Nanobody mutations against an Acidobacteriota ester cyclase

A lone phenylalanine was the only aromatic residue at this site on the target, an ester cyclase from an Acidobacteriota bacterium. It sat on a strand, and the site also took in helical surfaces and an acidic loop. The binder was a nanobody (VHH) of 116 residues. All structures and outcomes were computed rather than measured, with each effect judged by comparing predicted interfaces.

Target sequence: MTRELIIQGLAEHQAGFLARSPEALTATHAPNGTFESPAHGLVTGRPAILEVYQYWYKAFPDFSLHWGSAVIEAPRAAVFWKFEGTTTGPFFGEVRPGTPIRMSGAAEYTFGDEGILSVRHIFDFSAVLVSAGVLKIKPA

Starting nanobody: EVQLVESGGGLVQPGRSLTLSCAASGFDVSYYSVGWYRQAPGKQRELVAAILADVTYYADSVKGRFTISRDNAKNSIYLQMNSLRPEDTALYYCAAKKPFSTVTYWGQGTQVTVSS

Computed backbone of the complex, before any changes:
Amino acid sequence: MTRELIIQGLAEHQAGFLARSPEALTATHAPNGTFESPAHGLVTGRPAILEVYQYWYKAFPDFSLHWGSAVIEAPRAAVFWKFEGTTTGPFFGEVRPGTPIRMSGAAEYTFGDEGILSVRHIFDFSAVLVSAGVLKIKPA
Amino acid sequence: EVQLVESGGGLVQPGRSLTLSCAASGFDVSYYSVGWYRQAPGKQRELVAAILADVTYYADSVKGRFTISRDNAKNSIYLQMNSLRPEDTALYYCAAKKPFSTVTYWGQGTQVTVSS
Repeated sequence: MTRELIIQGLAEHQAGFLARSPEALTATHAPNGTFESPAHGLVTGRPAILEVYQYWYKAFPDFSLHWGSAVIEAPRAAVFWKFEGTTTGPFFGEVRPGTPIRMSGAAEYTFGDEGILSVRHIFDFSAVLVSAGVLKIKPA
Repeated sequence: EVQLVESGGGLVQPGRSLTLSCAASGFDVSYYSVGWYRQAPGKQRELVAAILADVTYYADSVKGRFTISRDNAKNSIYLQMNSLRPEDTALYYCAAKKPFSTVTYWGQGTQVTVSS
């Protein structure tokens, strides 16, 4: 796995986010690849990964996820992303609809000849649930 | 084994339409970047259109005239070519590639000739 292949494959993965396409995103994952996040824990395989992307786009049909240059040490990369979306459907509970959500996070990738072997997202899940109205912070 | 078989080429007059087909076997088209390349005599092979899942790409020279599509049930991709011009005359190849791979699989090509 070369740096150039990682740059090209990450561009294909980002095109899936630009198109808001769970199917395009999933196609860049290896058949038995893993996806891990604070929201879903560890899921394995393309069918489960597709369900993760579908869930997020159902909750936030307009969401964007973007990053600048990736930090690449082949066969791995890290990106520091920004998320923007508007609450529309359920998201681990009933949301306050029409609410703009902004957050930052990171993703750690490992690549192989079959695609993304693993991705682990790191972000403040509690903060997004509070912002979406699913979780409430106790008044000070 | 991966196979790609093109069909639908031929001789057509300028302004007419053609549909190219590419039947794939040995892999699932939904997980490959699949597309059409063309090579005119004396020129380098160029990417015309590509599709990965529902995300499409078109070369500027064909935008608005050509449409790539996919039929997962038939494991096939198509190129609808409208408003054909003499400049579109080329040997058209179907190609498939997995993301993060150096390996590209090629069909044998189908000739499209646009001439009066």

Numbering is sequential along each chain and follows no antibody scheme. In the starting model, the binder's CDR1 and CDR2 covered target S21, E23, A24, A27 and R46. CDR3 reached the N-terminal helix, the phenylalanine F111 and the loop after it. Each candidate was made from the current lead, meaning the best design up to that point.

1. Per the model, the CDR3 mutations K98E, P99S and F100M together probably impaired recognition of the target severely. Binder K98 had formed a salt bridge with target E114, and P99 had rested against target E12 and T28. Binder F100 had nestled among target M1, I6, G9, F111, G115 and I116. The candidate could not be placed reliably on the target. Reversing a charge, loosening the loop and removing an aromatic ring were all plausible costs, but their shares could not be separated. The starting design remained the current lead.

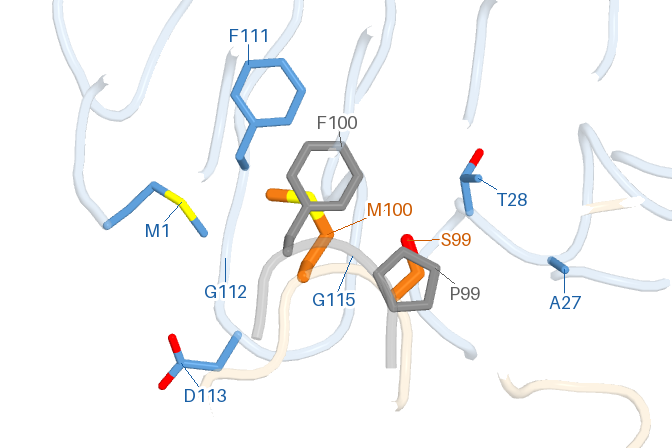
F100M and P99S overlaid on the earlier pose near target M1, T28, F111 and G115, with old side chains in gray, new ones in orange and target residues in blue. Throughout, dashed lines are the polar contacts of just the one model drawn; the text follows the consensus of the predictions, so the two can differ.

2. Consider K97R, in CDR3. Relative to the current lead, predicted affinity was raised. The lysine had made no consistent contact with the target, whereas the arginine formed a salt bridge with target E12 on the N-terminal helix. Arginine reaches slightly farther and offers several hydrogen bond donors to a carboxylate, which probably explained why one positive residue engaged where the other had not. K97R was carried forward.

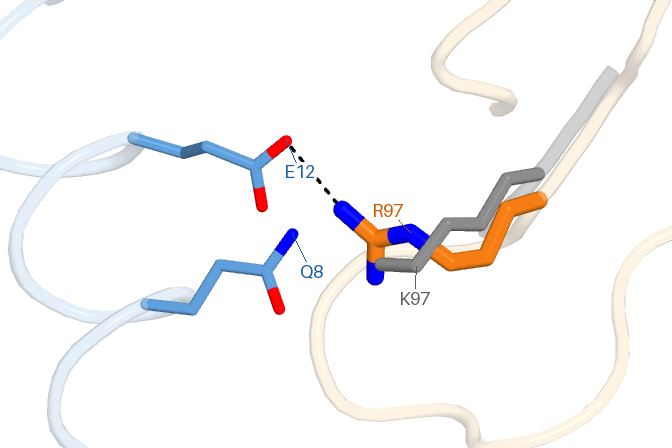
K97R with target Q8 and E12.

3. For Y31Q, in CDR1, the model expected binding to fall steeply. The tyrosine had lain against target A27 and R46, and with glutamine there was no dependable bound arrangement. A flat ring can cover both an alanine methyl group and the long side chain of an arginine, and a flexible amide was probably a poor substitute for that surface. The current lead kept Y31.

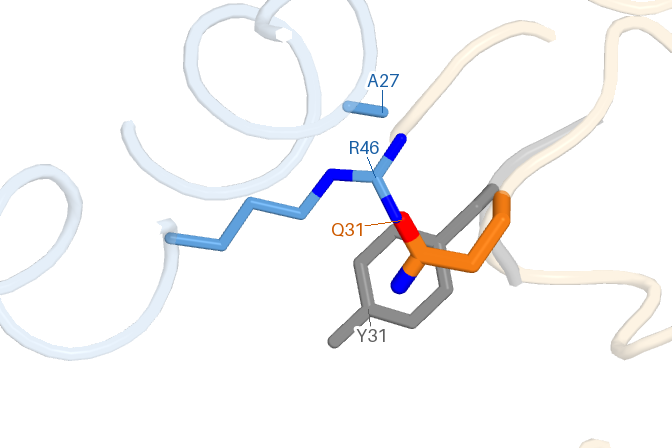
Y31Q superimposed on the earlier pose beside target A27 and R46.

4. When D54N, in CDR2, was modeled, the complex was destabilized. The aspartate had hydrogen bonded to target S21 while sitting close to the like charge of target E23. Asparagine kept the bond and removed that repulsion, so the contacts alone did not explain the loss. One possibility was that the charged carboxylate made a better hydrogen bond acceptor, by enough to outweigh its acidic neighbor. D54 stayed.

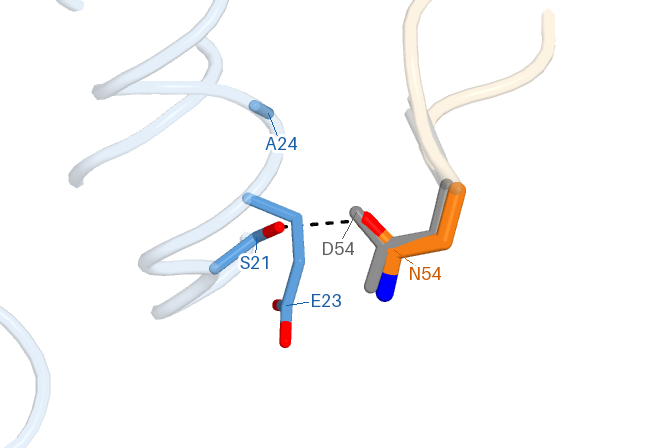
D54N with target S21, E23 and A24.

5. The predicted outcome of T102I, in CDR3, was a less stable complex. Threonine and isoleucine both leaned on target L5, so the more hydrophobic side chain picked up no new partner. The contacts offered no clear cause, but a neighboring leucine was evidently not reason enough to make this position greasier. The mutation was dropped.

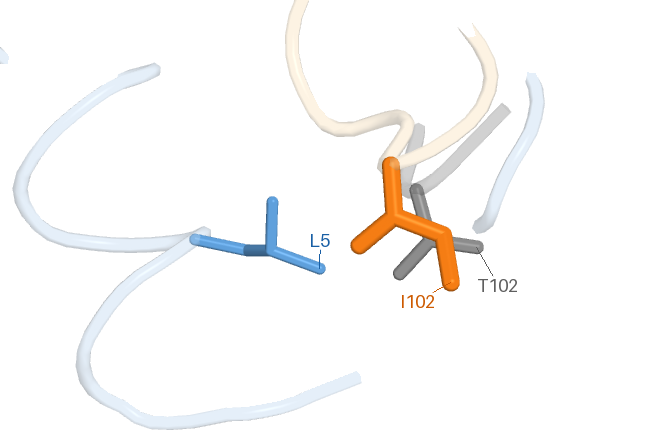
T102I next to target L5.

6. Relative to the current lead, D54E was predicted to make the nanobody a far poorer binder. Glutamate preserved the negative charge and added just one methylene, yet the model no longer settled on a trustworthy complex. Since asparagine had cost less, the hydrogen bond to target S21 seemed to depend more on side chain length than on charge. The current lead was unchanged.

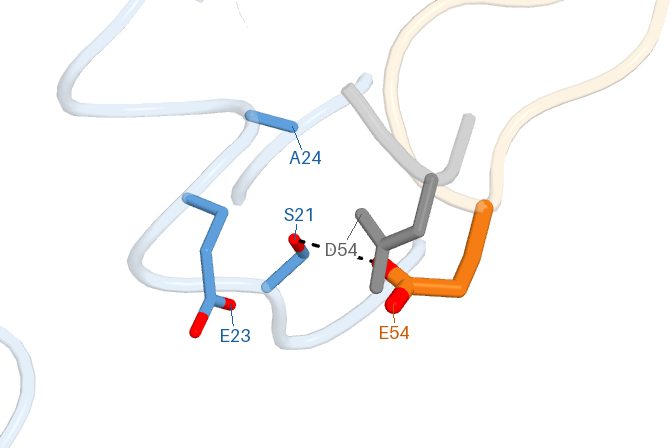
D54E alongside target S21, E23 and A24.

7. Per the model, D54T probably weakened recognition of the target by a wide margin. The candidate's position on the target was too uncertain for its contacts to be read. Threonine can form hydrogen bonds, but its hydroxyl sits nearer the backbone on a branched carbon, so it may have failed to meet target S21 as aspartate had. It was not kept.

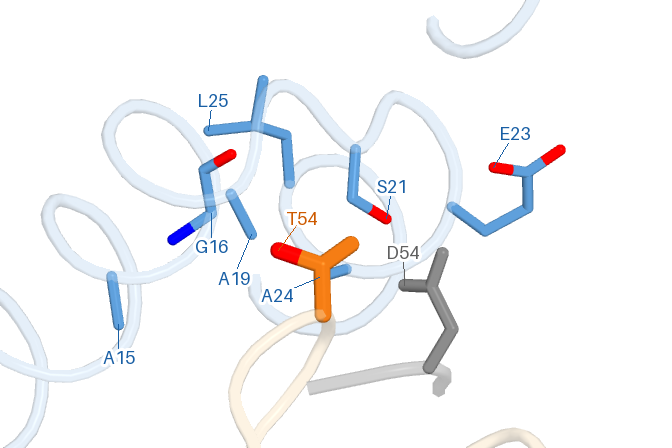
D54T laid onto the earlier pose near target A19, S21, E23 and A24.

8. Consider F100T, in CDR3. Computed affinity dropped far below that of the current lead, in which the phenyl ring fitted against target I6, G9, F111, G115 and I116. The threonine candidate had no reliable binding mode. Glycines leave room for a ring to approach the backbone, and a small polar side chain probably left this hydrophobic patch unfilled. Because the mutation came alone, it showed that the prediction depended on F100, which was retained.

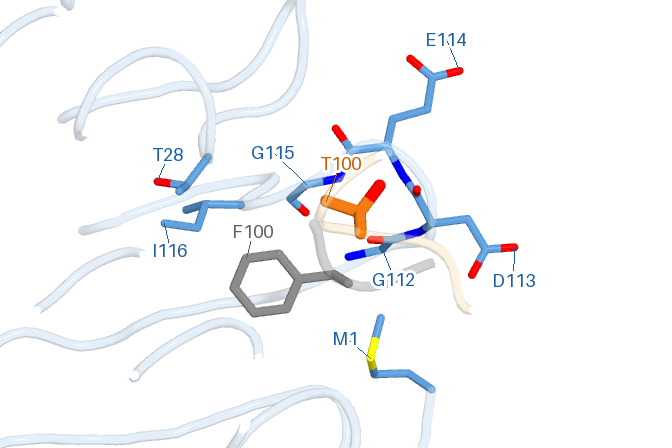
F100T overlaid on the earlier pose near target M1, T28, G115 and I116.

9. For D28S and S33Y in CDR1, combined with K98R in CDR3, the model expected binding to fall. Binder position 28 had no lasting target contact in either form. Y33 pressed against target E12, which serine had only grazed. R98 hydrogen bonded to the backbone of target D113, whereas K98 in the current lead only brushed D113 and E114. Elsewhere, binder V55 gained contact with target A19, and binder F100 gained target M1 but lost I6. The added contacts may have come at the price of a shifted F100, although no single mutation could be blamed. None was carried forward.

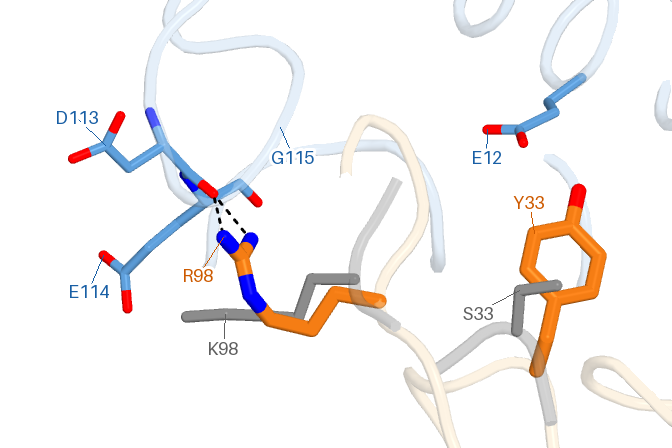
K98R and S33Y with target E12, D113, E114 and G115.

10. When D54A was modeled, the complex was greatly destabilized. Alanine removed the charge near target E23, but also any side chain group able to bond to target S21, and no convincing placement emerged. Of the replacements tried at binder position 54, only asparagine, the closest in shape, had preserved a clear complex. That suggested a need for a precisely positioned acceptor, and aspartate remained in the current lead.

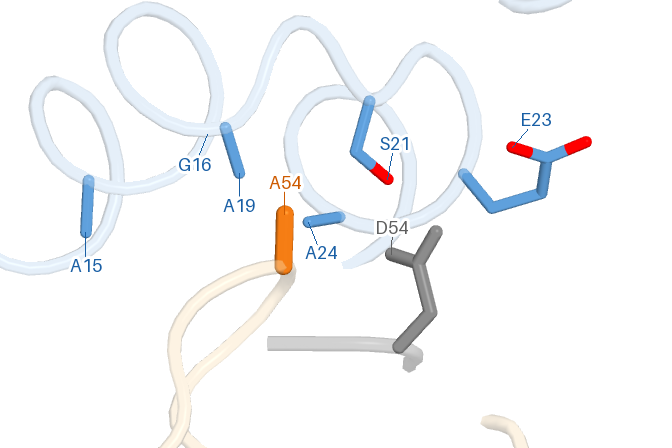
D54A superimposed on the earlier pose near target A19, S21, E23 and A24.

11. The computed outcome of S30N, in CDR1, was a more stable complex. Both serine and asparagine made only glancing contact with target A27, so the contacts did not account for the gain. An effect on the loop presenting the binder's neighboring Y31 was conceivable, but only a guess. This candidate became the current lead, carrying K97R and S30N.

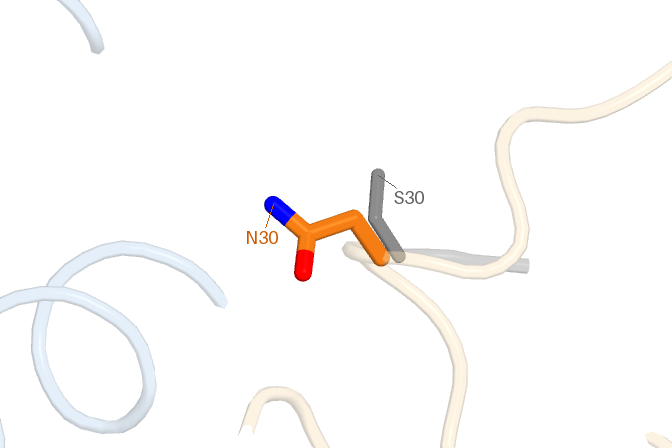
S30N, with no target residue near enough to be drawn.

12. Relative to the current lead, S33H in CDR1 made the nanobody a poorer binder in the prediction. Serine had scarcely reached target E12, while histidine both lay against it and hydrogen bonded to it. Those new contacts did not explain a loss. Binder R97 already paired with the same glutamate, so a second partner may have added too little to pay for accommodating the ring in this background. The candidate was set aside.

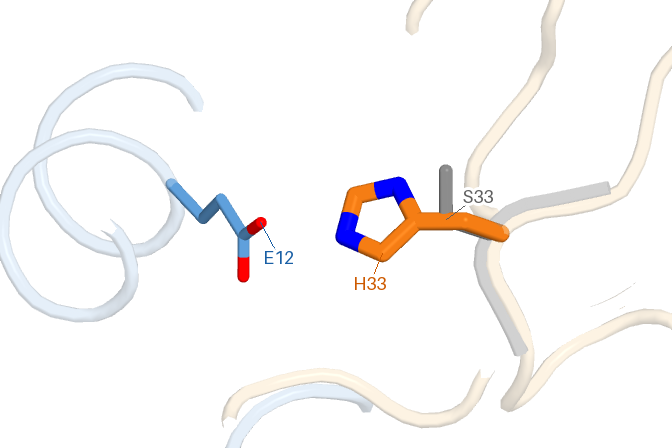
S33H beside target E12.

13. Per the model, combining D54E, R97K and F100H probably did great harm to recognition of the target. The original residues had supplied the hydrogen bond to target S21, the salt bridge to target E12 and the hydrophobic contacts around target F111. With all three replaced, the binder could not be positioned with confidence. D54E had been very costly alone, and lysine had trailed arginine at position 97, so the separate effect of the more polar ring at position 100 was unknown. The current lead stood.

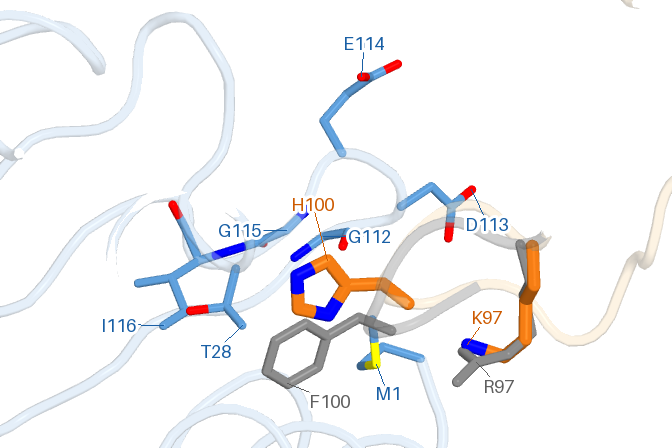
F100H and R97K laid onto the earlier pose near target M1, T28, G115 and I116.

14. Consider P99N, in CDR3. Predicted affinity was sharply lowered. The proline had sat against target T28, and the asparagine candidate gave no well defined complex. Proline restricts the backbone, so besides making its own contact it may have held the adjacent binder F100 in position. P99 was kept.

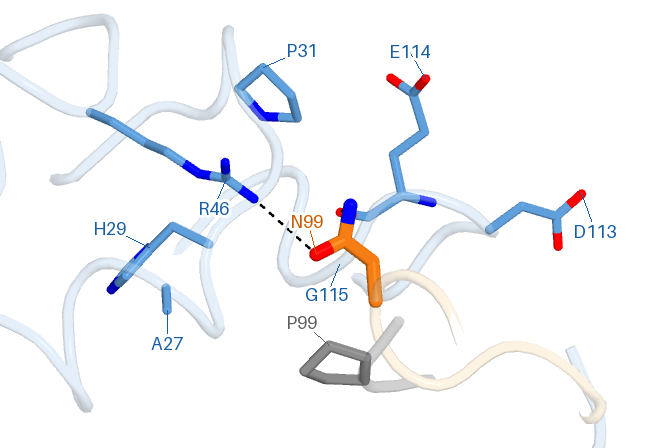
P99N with target A27, H29, P31, R46 and E114.

15. For S33H in CDR1, Y57K in CDR2 and T102D in CDR3 together, the model expected binding to rise. H33 again replaced a marginal contact with close packing and a hydrogen bond to target E12. Neither tyrosine nor lysine at position 57 engaged the target steadily, and D102 rested on target L5 as threonine had. Since S33H alone had been unfavorable, the gain presumably involved one or both of the other mutations, perhaps acting with the histidine. The contacts did not reveal how. All three were carried forward.

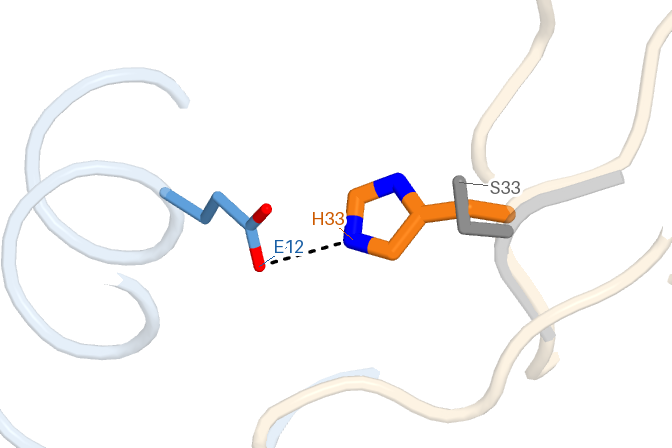
S33H in the three-mutation candidate, shown with target E12.

That last candidate was the best overall, differing from the start by S30N, S33H, Y57K, K97R and T102D. It was predicted to bind far better than the starting nanobody, and its interface was modeled with confidence.

Final nanobody: EVQLVESGGGLVQPGRSLTLSCAASGFDVNYYHVGWYRQAPGKQRELVAAILADVTKYADSVKGRFTISRDNAKNSIYLQMNSLRPEDTALYYCAARKPFSDVTYWGQGTQVTVSS

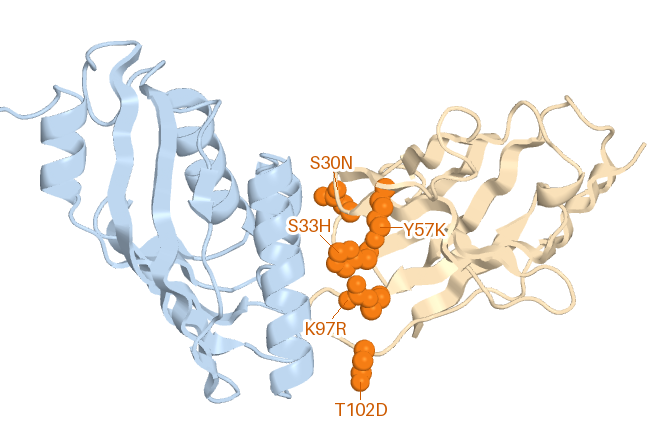
The whole final complex, with the target in pale blue, the binder in pale orange and the side chains that differ from the start as orange spheres.

For this target, the predictions favored a binder with an aromatic F100 against the patch around target F111, a rigid P99 beside it, and an aromatic Y31 across target A27 and R46. They also favored two specific polar contacts: the short carboxylate of D54 with target S21, and arginine at position 97 with target E12. In the final model, binder L52, A53 and V55 covered the alanine-rich stretch from target A19 to A27, and binder K98 engaged target D113 and E114, though none of these was tested alone. N30 was preferred for unclear reasons, while H33, K57 and D102 were supported only as a set.

The predictions argued against trading either aromatic residue for a smaller polar one, replacing the proline, putting isoleucine at position 102 or adding H33 by itself. They also disfavored every replacement tried for D54, despite the like charge beside it. On this surface, removing an apparent repulsion or adding a contact did not by itself improve predicted binding.